User: The target is a bacterial endonuclease NucS domain-containing protein.

Target sequence: MNKLESKIRDYLSDNLELIEKGLMLIKKEFPLENSHGAGGSIDILAKDKLGHYVVIEIKRSDQVARAALHELTKYTALLRSTKGIRRENIRTILLSTTWHELRVPFQEYCRVCEVPSEGFLMAVSEA

Starting nanobody, numbered sequentially: EVQLVESGGGLVQAGGSLRLSCVASGIIVEDHQLAWYRQPPGNERDWVATIKDEVALYADSVKGRFTVSRDNAKNTLYLQMNSLEPEDTATYYCWDTNSDIWGQGTLVTVSS

Folding the sequences together gives this model.
């Protein structure tokens, strides 16, 4: 993740209301272990007013679309298996500055995934 | 007293463009989180876009077509709408999330 993308993640974790009113931060870069392979970290893990766990991922500029979607699948599966969080209490939000290559793969992902998922276009201006 | 006044709505053909304005008083738009919502006839208000600092987020239904921006000298929030579709027909509202104040709305009608 480049410096700009890291700064955006940090900014969003401090300003979750920009994403959705009422979100409460659990942890930035939330670690997940995987007994069968490399784990990872969720960019932002939050909780909404209804008690749902909200996995917020920022697509990196060095990722292809399929890799970003694989991370979402991995993180929701690991939340269920290692933390015992029920599927109905998980949802995901994918943020990206570009959707050209992501739009069709994300639509397919949402059709087959087991948790509610939303994608937002994020625009960042150089002030 | 915080006031938000939308303008720029009207009738436009599908494929057309329109720019909405939201003039604010009682706040400094540069310092606030501001959003556009829309309410299609007979339906609930739907989120369109939100802007805070240098970051803007857009709903899936409008990404790539709509752009939110500010003119800080005019204390005004804008929504540039391109490639309009009949499904974009709605009353558009600006909202200041900090004060929880809404404008009165401006009607956009997109004809086929």
């Amino acid at each position: 993740m480049n410096k700009l993308e890291s700064k955006i993640r940090d900014y969003l974790s401090d300003n979750l209301e920009l994403i959705e009113k009422g979100l409460m931060l659990i942890k930035k870069e939330f670690p997940l272990e995987n007994s069968h392979g490399a784990g990872g970290s969720i960019d932002i893990l939050a909780k909404d007013k209804l008690g749902h766990y909200v996995v917020i991922e920022i697509k990196r500029s060095d990722q292809v679309a399929r890799a970003a979607l694989h991370e979402l699948t991995k993180y929701t599966a690991l939340l269920r298996s290692t933390k015992g969080i029920r599927r109905e209490n998980i949802r995901t939000i994918l943020l990206s500055t570009t959707w050209h290559e992501l739009r069709v793969p994300f639509q397919e992902y949402c059709r087959v995934c087991e948790v509610p998922s939303e994608g937002f276009l994020m625009a960042v201006s150089e002030a | 007293e915080v006031q938000l006044v939308e303008s720029g709505g009207g009738l436009v053909q599908a494929g057309g463009s329109l720019r909405l304005s939201c003039v604010a008083s009682g706040i400094i738009v540069e310092d606030h989180q501001l959003a556009w919502y829309r309410q299609p006839p007979g339906n609930e208000r739907d989120w369109v876009a939100t802007i805070k600092d240098e970051v803007a987020l857009y709903a899936d239904s409008v990404k790539g077509r709509f752009t939110v921006s500010r003119d800080n000298a005019k204390n005004t929030l804008y929504l540039q709408m391109n490639s309009l579709e009949p499904e974009d027909t709605a009353t558009y509202y600006c909202w200041d999330t900090n004060s929880d104040i809404w404008g009165q709305g401006t009607l956009v009608t997109v004809s086929s």

Reply: All structures and outcomes here are computed predictions, and none is an experimental measurement.

User: What does Lys52Asn + Val55Ile + Leu57Ile + Tyr58His do in the nanobody's CDR2?

Reply: The predicted effect is negative. Asn52 hydrogen-bonds to the target's Tyr11, but gives up the lysine's hydrogen bond to Asn15 and salt bridge to Glu17. The nanobody's Gln33 also loses Glu17, and its Asp53 trades a bond to Tyr11 for one to Ser125. Ile55 and Ile57 shift their packing, while His58 adds a bond to the target's Leu121 backbone. The lost polar contacts may outweigh the gains, though no replacement is isolated.

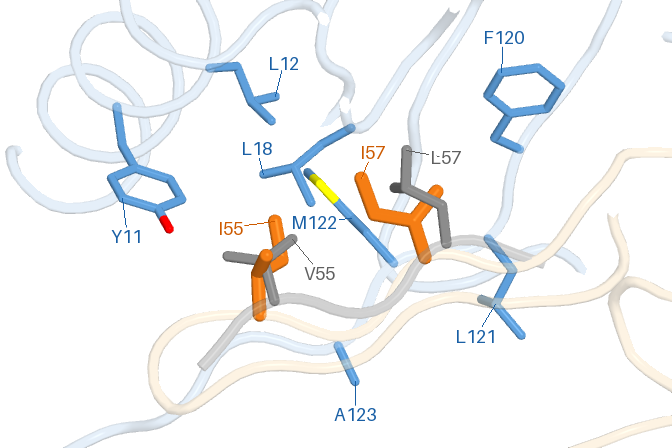
Leu57Ile and Val55Ile, old side chains gray and new ones orange, with the target's Tyr11, Leu18, Phe120 and Met122 in blue. In every panel, a dashed line is a polar contact in that particular model; a bond that most other predictions lack is treated as absent in the text.

User: How does Asp53Leu + Glu54Met fare?

Reply: It is expected to hurt badly, with no reliable binding mode predicted. In the parent sequence, Asp53 hydrogen-bonds to the target's Tyr11, and Glu54 pairs backbones with Ser125. Leucine's side chain cannot make that Tyr11 bond, which may contribute.

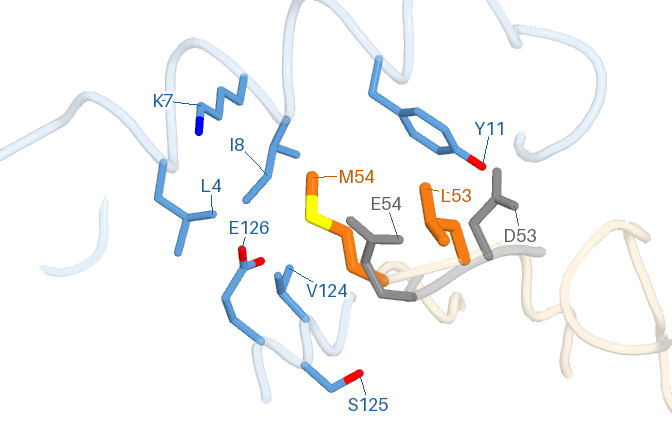
Glu54Met and Asp53Leu near the target's Tyr11, Val124 and Ser125.

User: And Thr50Ile + Ile51Trp + Asp53Leu + Leu57Arg, all in CDR2?

Reply: The modelled interface deteriorates sharply, and the nanobody's placement becomes uncertain. Thr50 and Leu57 rest against the target's Leu18, which Ile51 only grazes. Arginine would bring charge into this hydrophobic patch, but the other replacements could also be responsible.

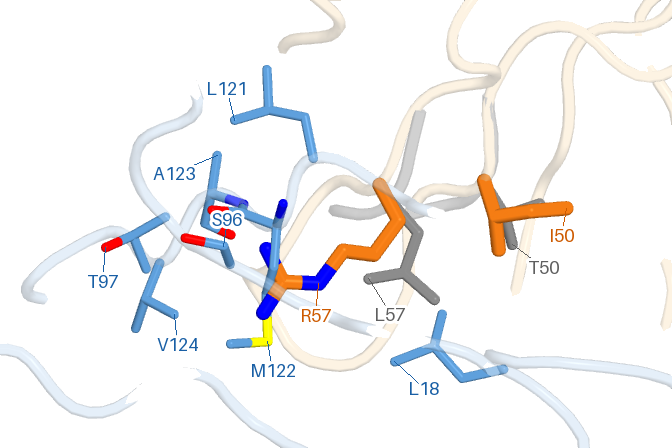
Leu57Arg and Thr50Ile overlaid on the parent's pose, near the target's Leu18 and Met122.

User: What about Glu54Tyr + Leu57Tyr?

Reply: The predicted effect is strongly negative, and no dependable complex emerges. Glu54 lies against the target's Ser125, and Leu57 against Leu18, Ile19 and Met122. A tyrosine ring may be too large for the latter site, although the two replacements cannot be separated.

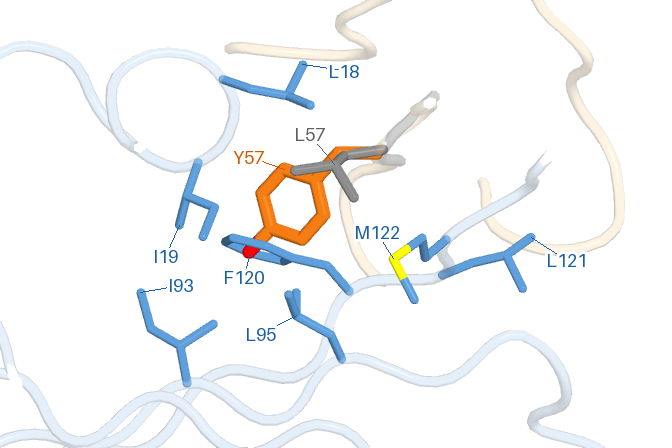
Leu57Tyr overlaid on the parent's pose, near the target's Leu18, Ile19 and Met122.

User: What happens with Val55Ala alone?

Reply: This candidate is expected to hurt greatly, leaving the docking unresolved. The CDR2 valine touches the target's Tyr11, Leu18 and Met122, bridging helices and a strand. Alanine probably leaves that hydrophobic space underfilled.

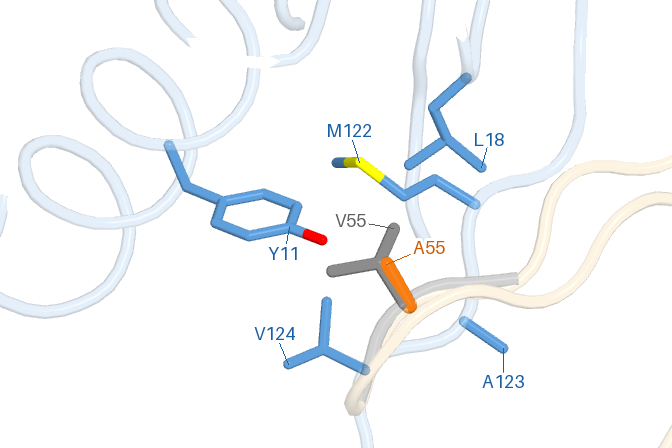
Val55Ala overlaid on the parent's pose, near the target's Tyr11, Leu18 and Met122.

User: And Leu57Trp?

Reply: The modelled interface deteriorates severely, with no trustworthy placement. Tryptophan is hydrophobic like leucine, so its size and rigid shape are the likelier problem among the target's Leu18, Ile19 and Met122.

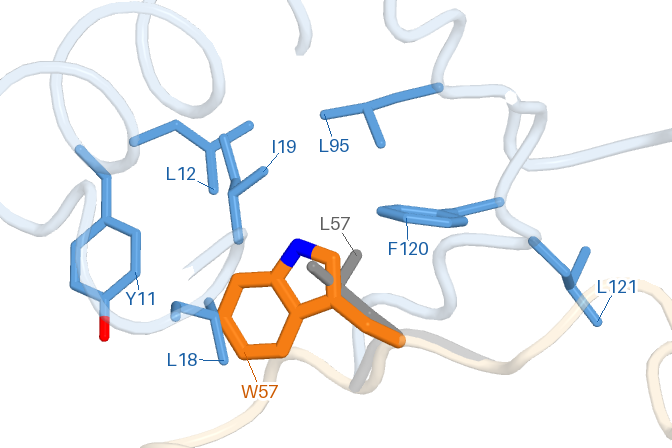
Leu57Trp overlaid on the parent's pose, near the target's Leu18, Ile19 and Phe120.

User: What does Gln33Leu + Glu54Phe do?

Reply: It is expected to help, and becomes the parent sequence. In CDR1, Leu33 loses glutamine's hydrogen bond to the target's Glu17 backbone but still rests against Glu17 and Leu18. Phe54 keeps the backbone bond to Ser125 and now lies against Tyr11 and Val124. Covering those side chains with a nonpolar ring is a plausible benefit, though credit belongs to the pair.

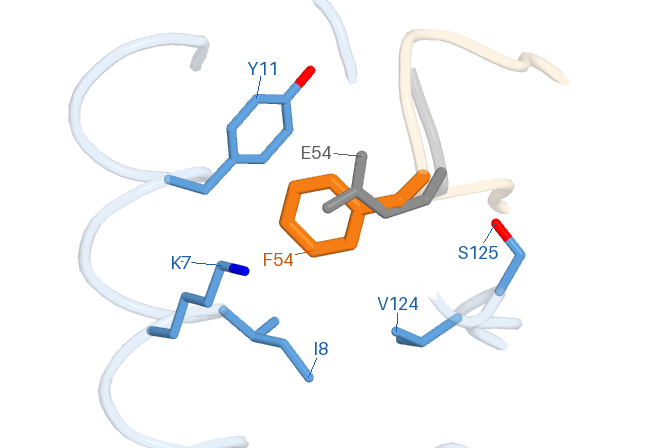
Glu54Phe beside the target's Tyr11, Val124 and Ser125.

User: How about Leu33Trp + Tyr58Phe?

Reply: The predicted effect is heavily negative. Trp33 reaches the target's Asn15 as well as Glu17 and Leu18, while Phe58 retains tyrosine's backbone bond and packing with Leu121. Nothing obvious is lost, so the contacts do not explain this outcome.

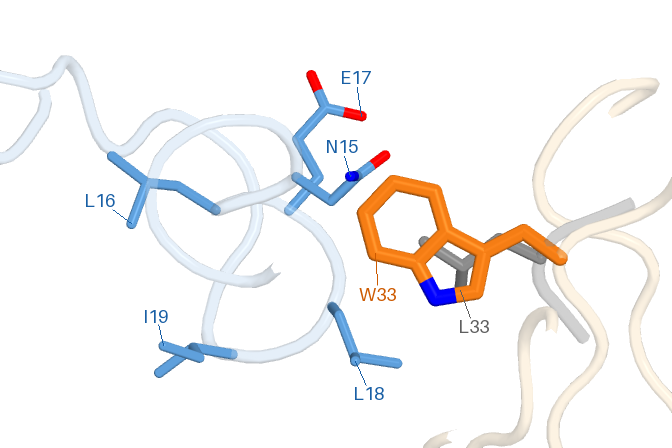
Leu33Trp beside the target's Asn15, Glu17 and Leu18.

User: What about Leu57Ile by itself?

Reply: The modelled interface improves, and Ile57 is carried forward. It stays on the target's Leu18 and Ile19 while exchanging Met122 for Phe120. Since isoleucine and leucine are the same size, branching nearer the backbone probably fits better, and it also suits a strand-like conformation.

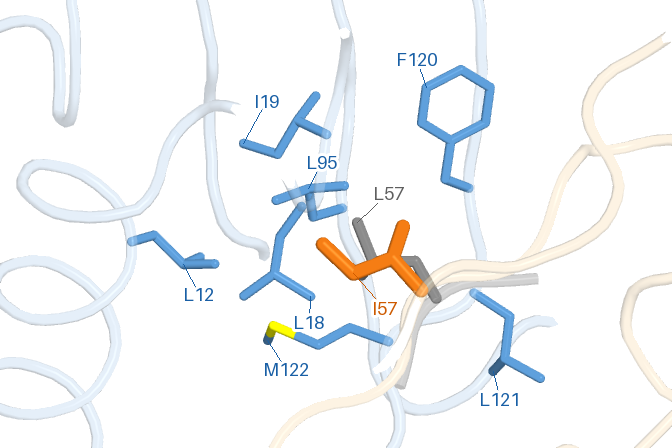
Leu57Ile among the target's Leu18, Ile19, Phe120 and Met122.

User: How does Leu33Tyr + Asp53Pro + Phe54Leu + Tyr58His fare?

Reply: It is expected to hurt considerably, and the prediction settles on no clear complex. Proline cannot reproduce Asp53's side-chain bond to the target's Tyr11, and leucine removes the ring lying against Tyr11 and Val124. Positions 33 and 58, facing the target's Glu17 and Leu121 respectively, change too, so the cause stays open.

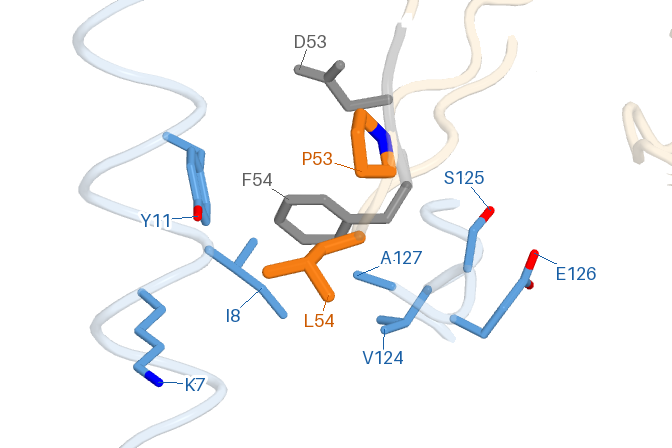
Phe54Leu and Asp53Pro near the target's Tyr11, Val124 and Ser125.

User: And Thr50Met + Ile51Trp + Ile57Tyr + Asp100Glu?

Reply: The modelled interface deteriorates drastically, with no credible docking. The CDR2 replacements all add bulk around the target's Leu18, which may crowd it. In CDR3, glutamate keeps the charge but lengthens the side chain that forms a salt bridge with the target's Lys21.

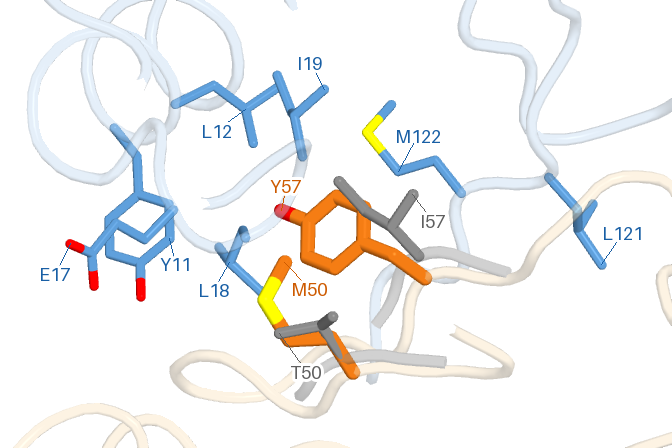
Ile57Tyr and Thr50Met overlaid on the parent's pose, near the target's Leu18, Ile19 and Met122.

User: What comes of Phe54Tyr + Val55Asp + Ile57Phe + Tyr58Phe?

Reply: The predicted effect is strongly negative, and the binding mode is left undefined. Aspartate would put a charge where valine meets the target's Tyr11, Leu18 and Met122, and Phe57 would need extra room beside Leu18, Ile19 and Phe120. Both are plausible causes, though the hydroxyl changes at 54 and 58 cannot be excluded.

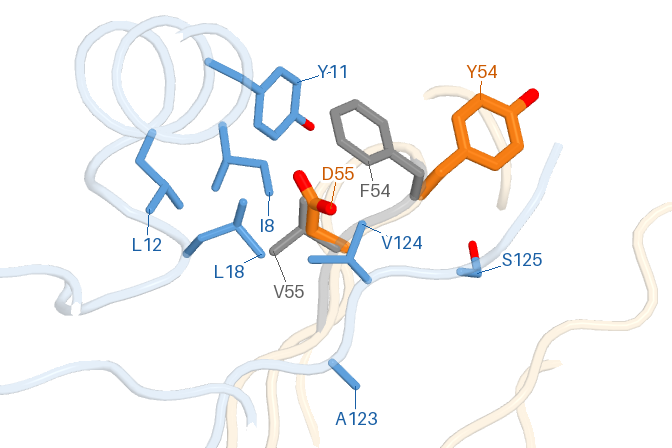
Phe54Tyr and Val55Asp overlaid on the parent's pose, near the target's Tyr11, Leu18 and Val124.

User: What about Ile57Trp alone?

Reply: It is expected to hurt badly, again without a reliable placement. Tryptophan has now displaced both leucine and isoleucine with the same result, suggesting limited room by the target's Leu18, Ile19 and Phe120.

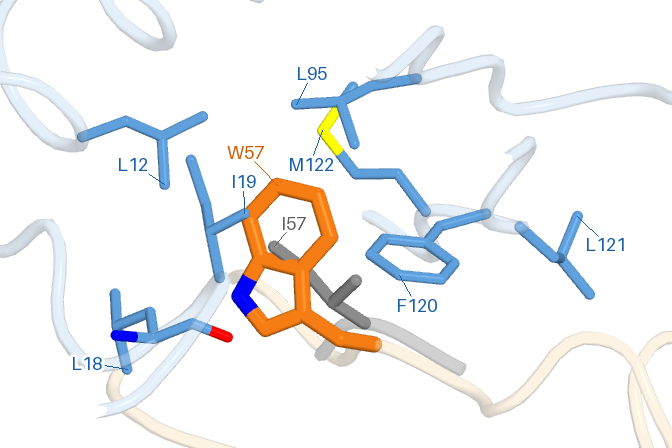
Ile57Trp overlaid on the parent's pose, near the target's Leu18, Ile19 and Phe120.

User: And Leu33Phe + Thr50Ile?

Reply: The modelled interface deteriorates markedly. Phe33 adds the target's Asn15 to its contacts with Glu17 and Leu18, and Ile50 stays on Leu18. The nanobody's Thr97 gains a hydrogen bond to Glu17, but its Lys52 loses the one to Asn15. The ring may disturb that polar edge, though the contacts hardly explain so large a drop.

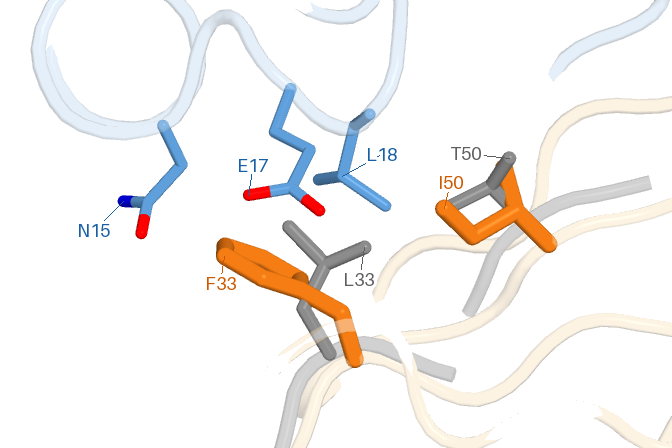
Leu33Phe and Thr50Ile beside the target's Asn15, Glu17 and Leu18.

User: What does Thr50Trp do?

Reply: The predicted effect is severely negative, with no convincing complex. The small threonine sits directly against the target's Leu18, where tryptophan's double ring probably cannot fit.

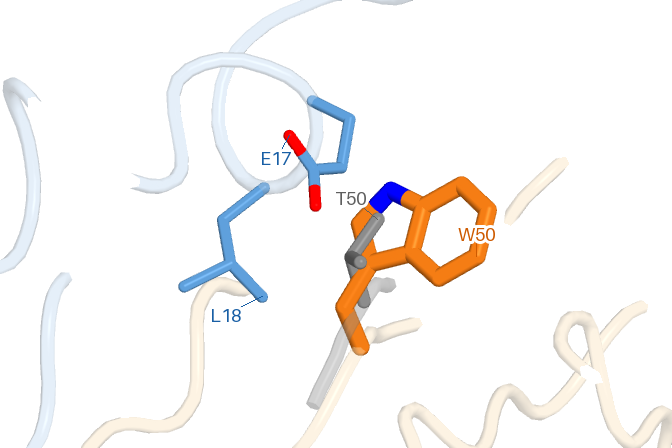
Thr50Trp near the target's Glu17 and Leu18.

User: How about Lys52Ser + Asp53Gly + Phe54Pro + Tyr58Gly?

Reply: This candidate is expected to hurt greatly. Backbone bonds to the target's Ser125 and Leu121 survive, and Ser52 and Gly53 hydrogen-bond to Tyr11. However, Ser52 loses the target's Asn15, Gly53 no longer packs against Tyr11, Pro54 loses Val124, and Gly58 has no side chain to lay on Leu121. Backbone pairing seems insufficient without side-chain packing, and the glycines may also loosen CDR2.

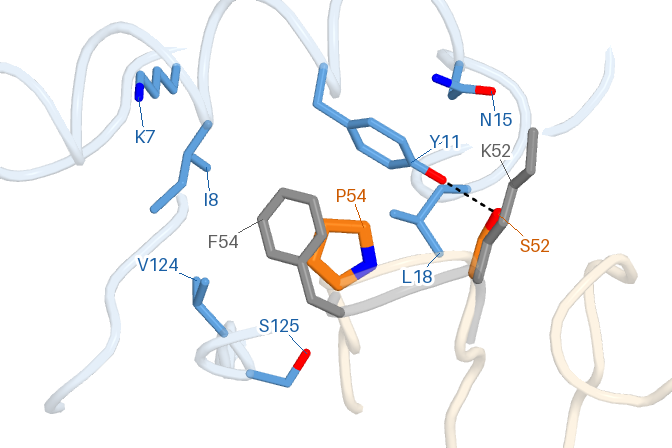
Phe54Pro and Lys52Ser near the target's Tyr11, Asn15, Leu18 and Val124.

User: What happens with Phe54Trp + Val55Ile + Ile57Val + Tyr58His?

Reply: The predicted effect is positive, and all these replacements enter the parent sequence. Trp54 keeps the target's Tyr11, Val124 and Ser125 and extends along the helix to Lys7 and Ile8. Ile55 adds Leu12, while the smaller Val57 releases Ile19 but holds Leu18 and Phe120. His58 trades packing on Leu121 for another hydrogen bond to its backbone. In the nanobody's framework, Asp60 gains a bond to the target's Gly119 backbone and contact with Gly119 and Phe120.

Broader hydrophobic coverage plausibly helps, though no replacement earns individual credit. Ile55 and His58 also appear in the first candidate, so their value may depend on their neighbors.

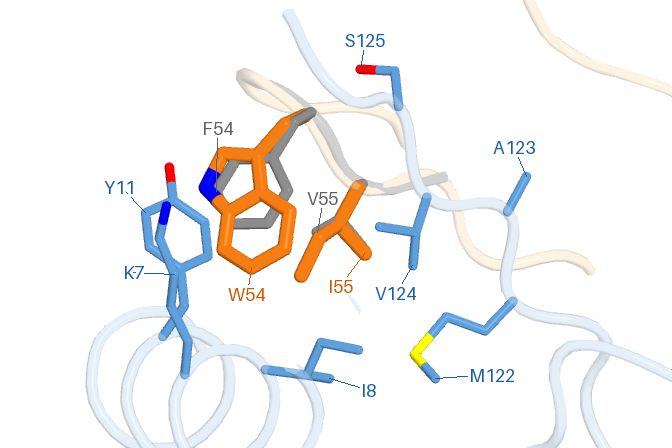
Phe54Trp and Val55Ile among the target's Lys7, Ile8, Tyr11, Met122 and Val124.

User: And Lys52His + Asp53Gln?

Reply: The modelled interface deteriorates, so the parent sequence stands. His52 stays on the target's Leu18 and gains hydrogen bonding and packing with Tyr11, but loses Asn15. Gln53 keeps the bond to Tyr11 without aspartate's packing. Extra contact with Tyr11 apparently does not compensate.

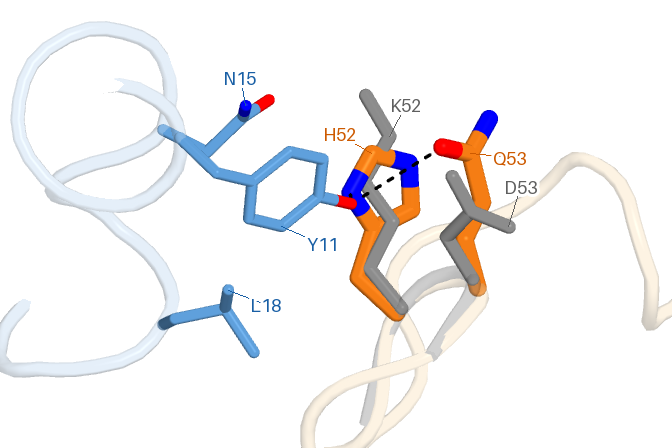
Lys52His and Asp53Gln beside the target's Tyr11, Asn15 and Leu18.

User: Which design comes out best, and what does this target want?

Reply: The best carries Gln33Leu + Glu54Trp + Val55Ile + Leu57Val + Tyr58His. Its modelled interface is confident and improves greatly on the start.

Final sequence: EVQLVESGGGLVQAGGSLRLSCVASGIIVEDHLLAWYRQPPGNERDWVATIKDWIAVHADSVKGRFTVSRDNAKNTLYLQMNSLEPEDTATYYCWDTNSDIWGQGTLVTVSS

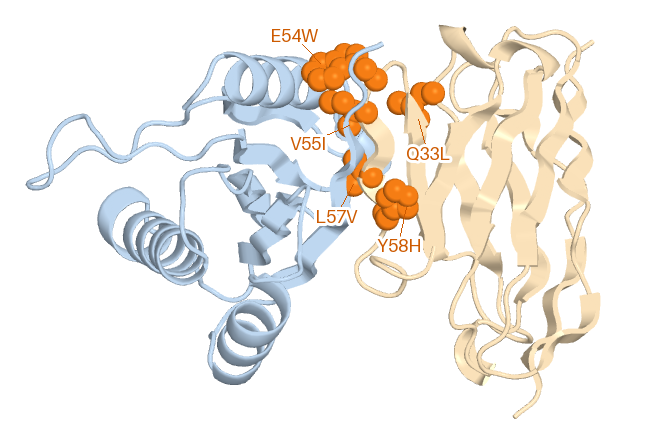
The whole final complex, target pale blue and nanobody pale orange, with side chains that differ from the start as orange spheres.

The predictions favor a CDR2 that pairs like a strand with the target, with the backbones of nanobody positions 54, 56 and 58 bonding to the target's Ser125, Ala123 and Leu121. Its side chains cover the neighboring hydrophobic surface. Position 54 suits phenylalanine or tryptophan against the target's Tyr11 and Val124, position 55 valine or isoleucine against Tyr11, Leu18 and Met122, and position 57 isoleucine or valine against Leu18 and Phe120.

Around this core, they favor keeping the nanobody's Lys52 for the target's Asn15, Asp53 for Tyr11, and Thr50 and Leu33 beside Leu18, with histidine or tyrosine at 58. The framework's Trp47, Asp60 and Lys63 extend the interface around the target's Gly119 to Leu121.

The clearest things to avoid are tryptophan at 50 or 57 and alanine at 55, each strongly unfavorable by itself. Aromatic rings at 33, other rings at 57, charges at 55 or 57, and replacements at 52 or 53 also look unfavorable, though that evidence comes only from combinations.